Designing a Minibinder for a Coat F Domain-Containing Protein

A surface that mixes oily side chains with charged ones poses a chemical problem: a binder must cover the nonpolar parts without stripping water from charges it cannot pair. The site considered here, formed by helices and loops of a Coat F domain-containing protein from Bacillota, is such a surface. All structures and binding outcomes below are computational predictions, and none comes from an assay.

The target sequence is MKIMRLAEKIGYLGKTSEAKRRMISLGEGYSLWHAMVLRYDSLIETKTLLEFVKDTDLKMIIRKGIKVMEEQKETLEQLAKEFSVPMPQRPPEEPNSVIDLNTMSDRFVFRKIYEGMSNTMFKHITNYQRAHGSYLREIFRTFLDEELDMYDKYYEYGKLKSYLHEPPTFRP

The starting binder, 65 residues with two helices at the interface, is SIREEYISSSEKKIKSLIKLVKKAAKSGIISEKKAKRIINNILKEFEKYYENFFKIFLKEVKRLS

Modelled complex:
């Protein structure tokens, strides 16, 4: 769904920057800001980790995910411009993670990105819940659906390559 | 600064990532040339993304002041 078509449907086009800002809540502004920072940080990290990957099939899976994330980033940038979102009061604080170089491998990169996908799903759900307008809720629902699709493919590949810690199965 | 206040978490993540790449080069996992290229790309994208970010958000603050 293109931003401009949805904006036309809700009668947003042609409004001043102040009128557009009044159409979006402070909580929704925070959600756009948070989602943009998430995509910026995750794109830089993922592209960097990709440089250490030797498994060519894993490279292809990661590249497909990067393409999705870049499209989401572009959507968020366009929304922020069109809505004239106000600057948030304080940036969100994220827990720091320690990366142990001694474990740098295709398995490590896979697990690092897998953890990122899990965290991102929760952030999309949170942003969906904060969206008062159906327009923004639909966008964050789309992002969640895309993340779930990437996660499913990533998870199945992790099972195939034994990159995941799978619970033991019972065999009669 | 206002910029530092709003992006300090992302700066910490980038610094940790650069440290990782530097350690990989010292350990021989990647070449020094590859490490320099990767670090330059990290900094270039960080600067590009957050310049665009502040253009979007600081424009409104400037108008109101």
């Amino acid at each position: 769904m293109k931003i401009m078509r949805l904006a036309e449907k809700i009668g947003y086009l042609g409004k001043t920057s102040e009128a557009k800002r009044r159409m979006i809540s402070l909580g929704e502004g925070y959600s756009l800001w948070h989602a943009m920072v998430l995509r910026y940080d995750s794109l830089i990290e993922t592209k960097t980790l990709l440089e250490f990957v030797k498994d060519t099939d894993l490279k292809m899976i990661i590249r497909k995910g990067i393409k999705v994330m870049e499209e989401q980033k572009e959507t968020l940038e366009q929304l922020a411009k069109e809505f004239s979102v106000p600057m948030p009061q304080r940036p969100p604080e994220e827990p720091n993670s320690v990366i142990d170089l001694n474990t740098m491998s295709d398995r490590f990169v896979f697990r690092k990105i897998y953890e990122g996908m899990s965290n991102t799903m929760f952030k999309h759900i949170t942003n969906y819940q904060r969206a008062h307008g159906s327009y923004l809720r639909e966008i964050f629902r789309t992002f969640l659906d895309e993340e779930l699709d990437m996660y499913d493919k990533y998870y199945e590949y992790g099972k195939l390559k034994s990159y995941l810690h799978e619970p033991p199965t019972f065999r009669p | 600064s206002i910029r530092e206040e709003y992006i300090s978490s992302s700066e910490k993540k980038i610094k940790s990532l650069i440290k990782l790449v530097k350690k990989a080069a010292k350990s021989g996992i990647i070449s020094e040339k590859k490490a320099k290229r990767i670090i330059n790309n990290i900094l270039k994208e960080f600067e590009k993304y957050y310049e665009n970010f502040f253009k979007i958000f600081l424009k409104e603050v400037k108008r109101l002041s």

The first variant is Y49→M, in the binder's second helix, where the tyrosine lies against target Y40, L43, I44 and K73. Versus the starting design, it is probably the weaker binder. Methionine keeps the nonpolar neighbours but loses K73, suggesting that the ring's reach matters.

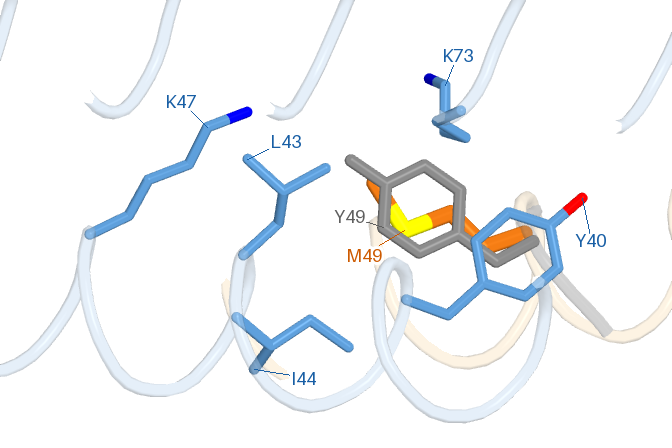
Y49→M near target Y40, L43, I44 and K73, with the old side chain gray, the new one orange and target residues blue. The close-ups each come from a single predicted structure, whose polar contacts are dashed; some don't hold up in repeat predictions, and the text doesn't count them.

In the first helix, L20→F replaces a leucine resting on target I99, L101 and M104. The replacement is predicted to make the binder stickier, and this becomes the best design so far. Phenylalanine keeps those partners and adds target F52, probably filling this hydrophobic patch more completely.

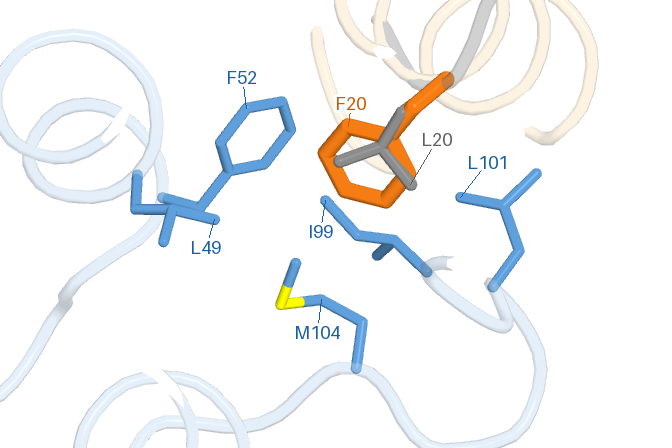
L20→F among target F52, I99, L101 and M104.

K13→L exchanges a first-helix lysine that forms a salt bridge with target D41. Modelled binding is essentially unchanged, so lysine stays. Leucine still touches D41 without pairing its charge, which suggests that the bridge contributes little overall.

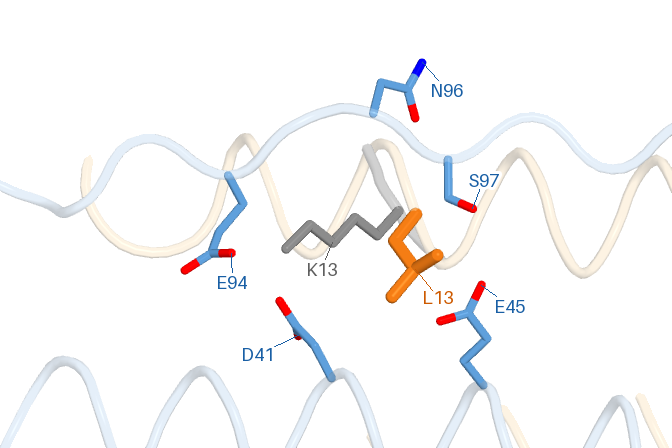
K13→L beside target D41 and E45.

In S10→A/R37→M/Y50→M/F57→L, the original S10 and Y50 hydrogen-bond to target D41, R37 pairs with target E51, and F57 lies across target W33, M36 and V85 to M87. According to the prediction, this variant binds worse than the best design so far. Those polar bonds disappear and L57 retains only W33 and M87; any of these losses could be responsible.

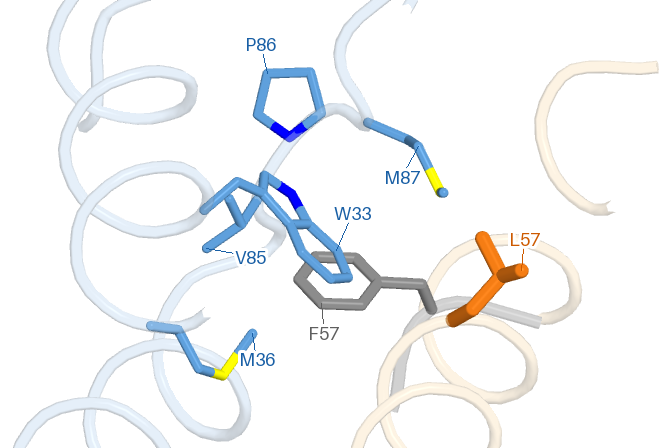
F57→L near target W33, M36 and V85 to M87.

S9→D/L17→M/F53→Q/F57→R alters a marginal serine, a leucine on target I44 and T48, and two rings sharing target W33 and M36. Versus the best design so far, it is probably a much weaker binder. No reliable bound arrangement emerges. Polar groups on the nonpolar surface around W33 are a plausible cause, though not an isolated one.

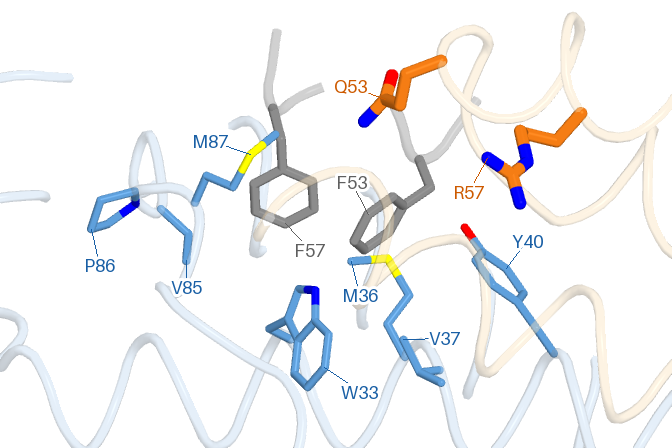
F57→R and F53→Q near target W33, M36 and M87, overlaid on the earlier design's pose.

Y6→K/S9→T/F53→H/I56→V changes S9 and F53 together with Y6, which lies along target loop residues M87 to P91, and I56, which meets target E77, A80 and K81. The binder is predicted to become far less sticky. The model cannot place it confidently, perhaps because nonpolar coverage shrinks in several places at once.

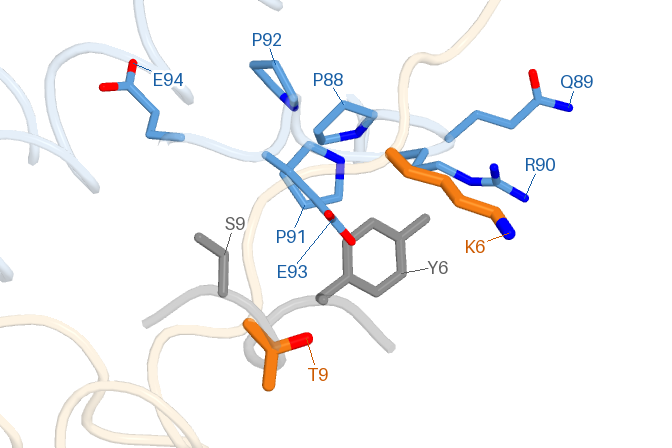
Y6→K and S9→T beside target P88 to E94, overlaid on the earlier design's pose.

F20→Y/E45→D/N52→Q/F54→T involves the ring in the hydrophobic patch, E45 paired with target K47, N52 hydrogen-bonded to target E77, and F54 on target M87. Computed binding is reduced. D45 keeps the salt bridge, but Y20 loses I99, Q52 loses the hydrogen bond and T54 leaves M87. Binder Y6 also loosens from the loop, so the cost may be spread widely.

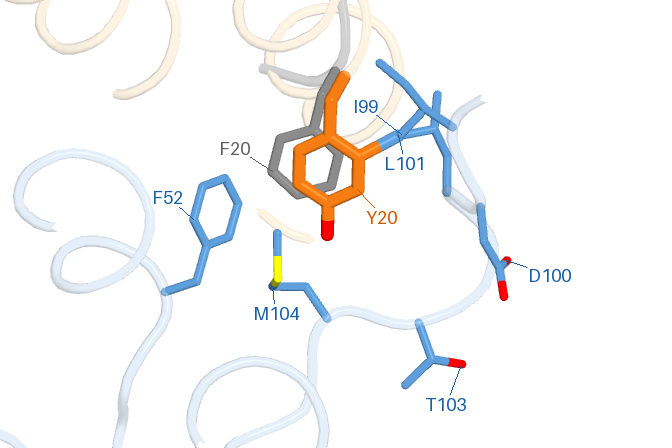
F20→Y among target F52, I99, L101 and M104.

S10→N/Y50→K/F57→V/E60→L replaces both hydrogen-bond donors to target D41, the ring beside target M87, and a glutamate paired with target R21. According to the prediction, it binds far worse than the best design so far. L60 settles on target S84 and V85, but the bonds to D41 and R21 vanish and V57 only grazes M87. The new packing seems too little to compensate.

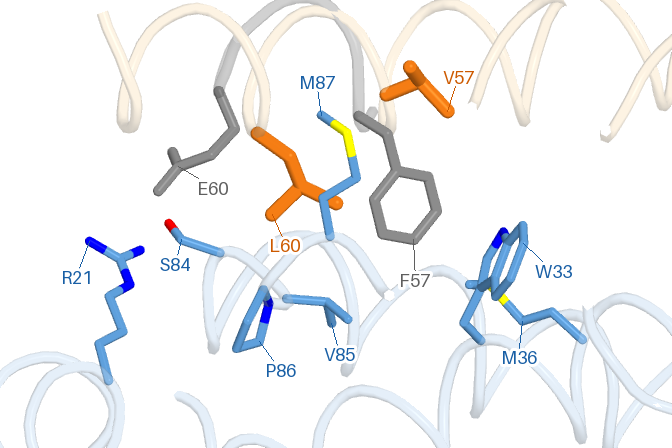
F57→V and E60→L near target R21, W33, S84, V85 and M87.

F20→M/I38→G/E45→Q/F53→L changes the ring beside target F52, an isoleucine against target E51, the partner of target K47, and the ring on target W33, M36 and Y40. This is probably a much weaker binder than the best design so far. No dependable complex is modelled. Glycine may destabilize the second helix, although lost packing or charge could equally matter.

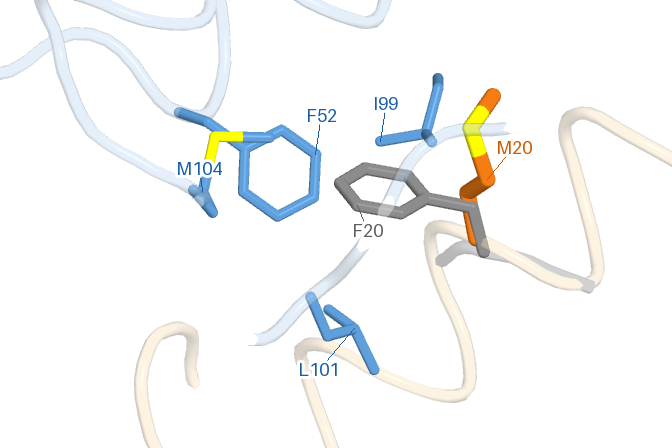
F20→M near target F52, I99, L101 and M104, overlaid on the earlier design's pose.

Y6→F removes the hydroxyl from a first-helix tyrosine that hydrogen-bonds to the target backbone at P88 and Q89. Predicted stickiness is about the same, and tyrosine is kept. Phenylalanine gives up those bonds but lies against target W33, M87, P88 and R90, so ring packing appears sufficient.

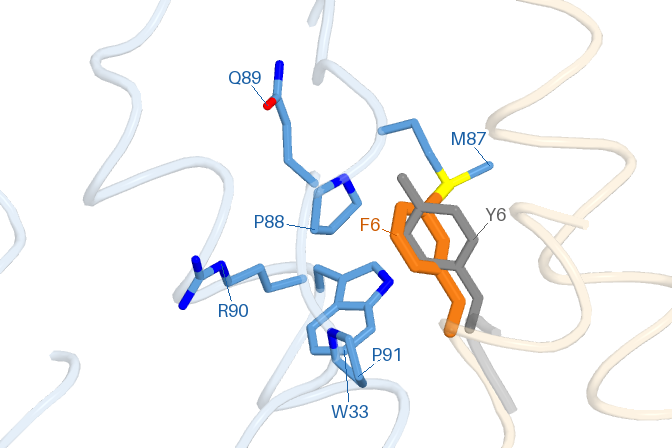
Y6→F among target W33 and M87 to P91.

K13→Q substitutes a neutral amide for the lysine paired with target D41. Modelled binding is about level, and the replacement is not retained. Glutamine touches D41 and hydrogen-bonds to its backbone. As with leucine, the positive charge seems dispensable.

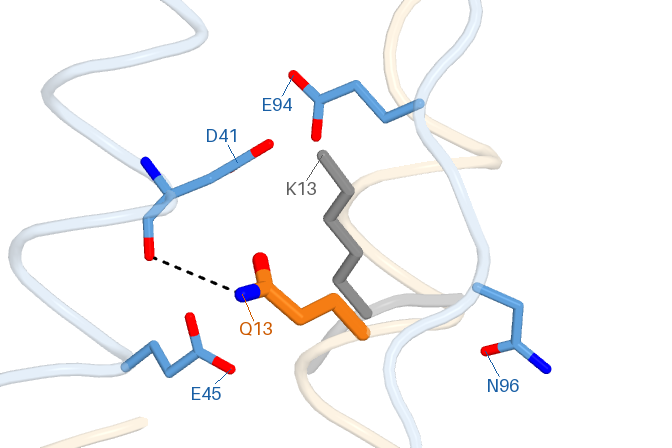
K13→Q beside target D41 and E45.

Y49→V puts a short, branched side chain in place of the ring on target Y40, L43, I44 and K73. According to the prediction, it binds far worse than the best design so far. No convincing binding mode is found. Tyrosine, methionine and valine thus fall in order of size, suggesting a need for bulk, though valine also suits helices poorly.

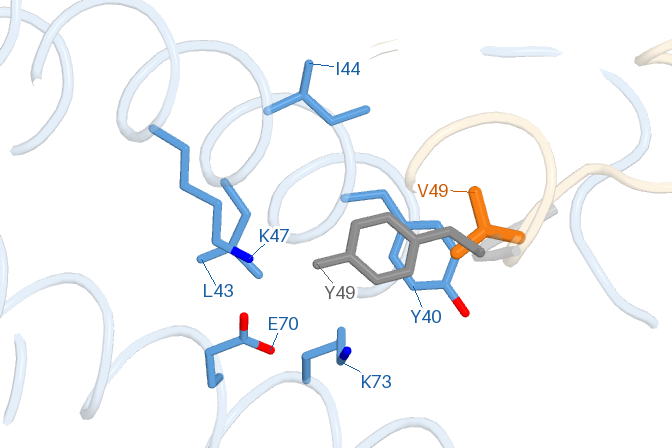
Y49→V near target Y40, L43, I44 and K73.

S16→L/I30→Y/I42→N/E60→Q alters a serine brushing target N96 and S97, a loop isoleucine on target F52, I42 on target I44 and T48, and the partner of target R21. Versus the best design so far, it is probably much weaker. Its placement is uncertain; a polar asparagine against I44 is one possible explanation.

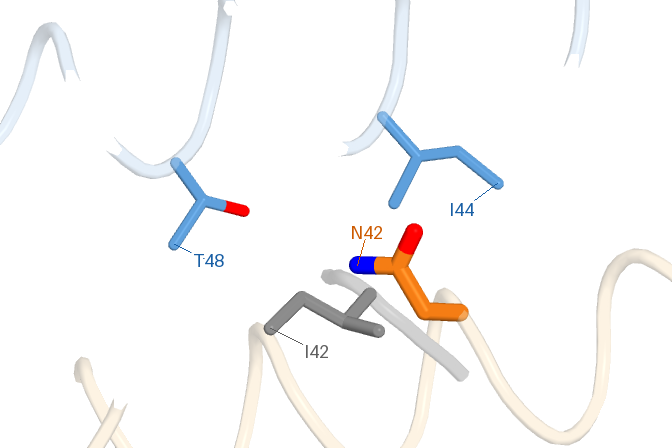
I42→N near target I44 and T48, overlaid on the earlier design's pose.

I14→L reshapes a first-helix side chain touching target I44. The binder is predicted to be no more or less sticky, so isoleucine remains. Leucine scarcely reaches I44, implying that this contact is secondary.

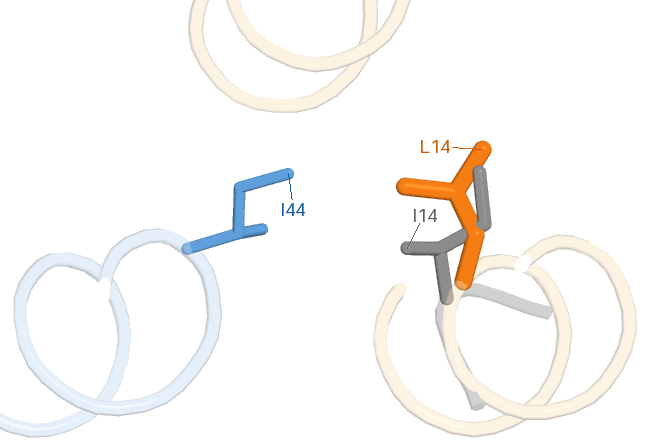
I14→L beside target I44.

In E5→Q/I30→A/E45→D/F53→M, the original residues respectively skim target P91, rest on F52, pair with K47, and cover W33, M36 and Y40. Computed binding improves, and this becomes the best design so far. Q5 remains marginal and A30 largely withdraws, while D45 keeps the bridge and M53 keeps the ring's partners. Binder I38 now reaches target F52, and the backbone of binder Y49 hydrogen-bonds to target Y40. A subtly better fit is plausible, but no single replacement can be credited.

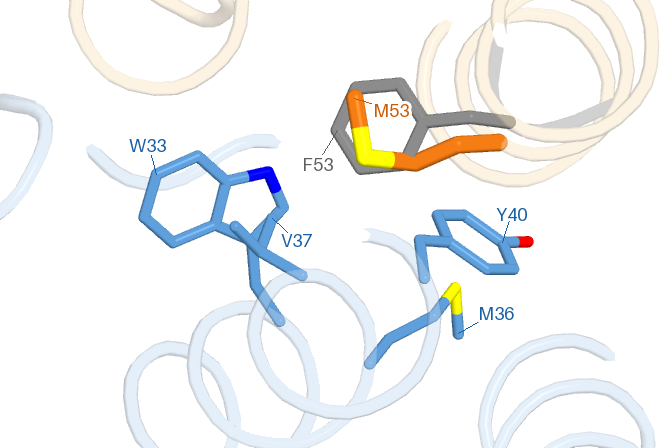
F53→M against target W33, M36, V37 and Y40.

Y6→R/L17→I/V61→I/L64→V changes the ring on target W33 and the adjacent loop, a leucine on target I44, E45 and T48, a valine just reaching target M87, and a leucine without steady contact. According to the prediction, it binds worse than the best design so far. R6 hydrogen-bonds to the loop backbone but loses packing on P88, I17 trades target I44 for I99, and I61 meets M87 more fully. These mixed changes do not clearly explain the decline.

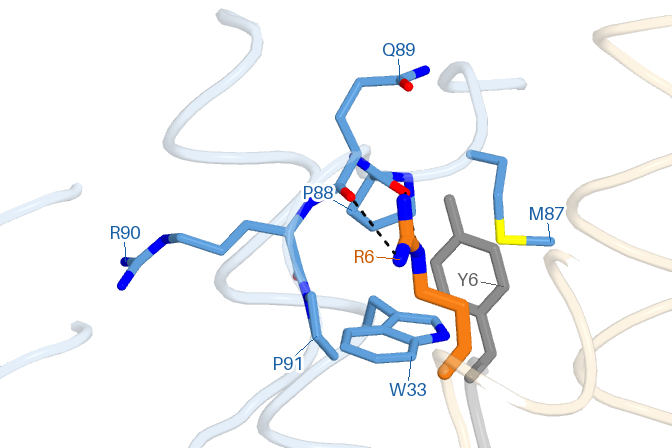
Y6→R among target W33 and M87 to P91.

The best design overall carries E5→Q/L20→F/I30→A/E45→D/F53→M. It is predicted to bind far better than the start, with a confidently modelled interface.

Its sequence is SIREQYISSSEKKIKSLIKFVKKAAKSGIASEKKAKRIINNILKDFEKYYENMFKIFLKEVKRLS

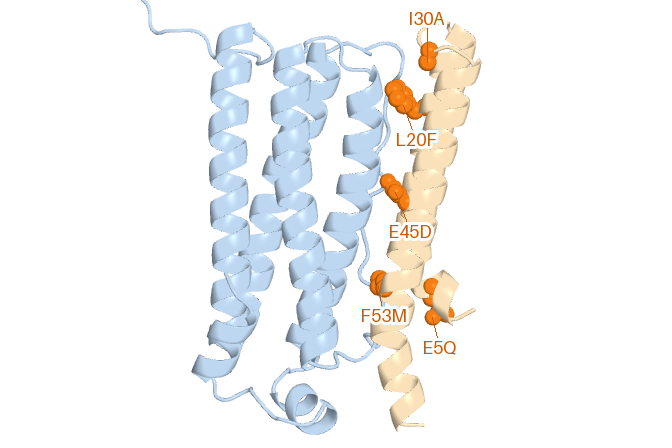
The final complex, with the target pale blue, the binder pale orange and side chains that differ from the start as orange spheres.

The predictions favor broad nonpolar coverage of this target. The clearest preferences are phenylalanine at binder position 20, against target F52, I99, L101 and M104, and tyrosine at 49, against target Y40, L43 and I44. Either ring serves at position 6, along the target's proline-rich loop. Evidence from combined replacements also favors phenylalanine at 57 and methionine or phenylalanine at 53, over target W33 and M36, with L17 and I42 covering target I44 and T48.

Among polar contacts, the favored designs keep S10 and Y50 bonded to target D41 and an acid at 45 facing target K47, although none is tested alone, while position 13 tolerates lysine, leucine or glutamine. The predictions argue against shrinking position 49 and, less certainly, against shrinking 57 or placing polar or charged groups on the target's hydrophobic patches.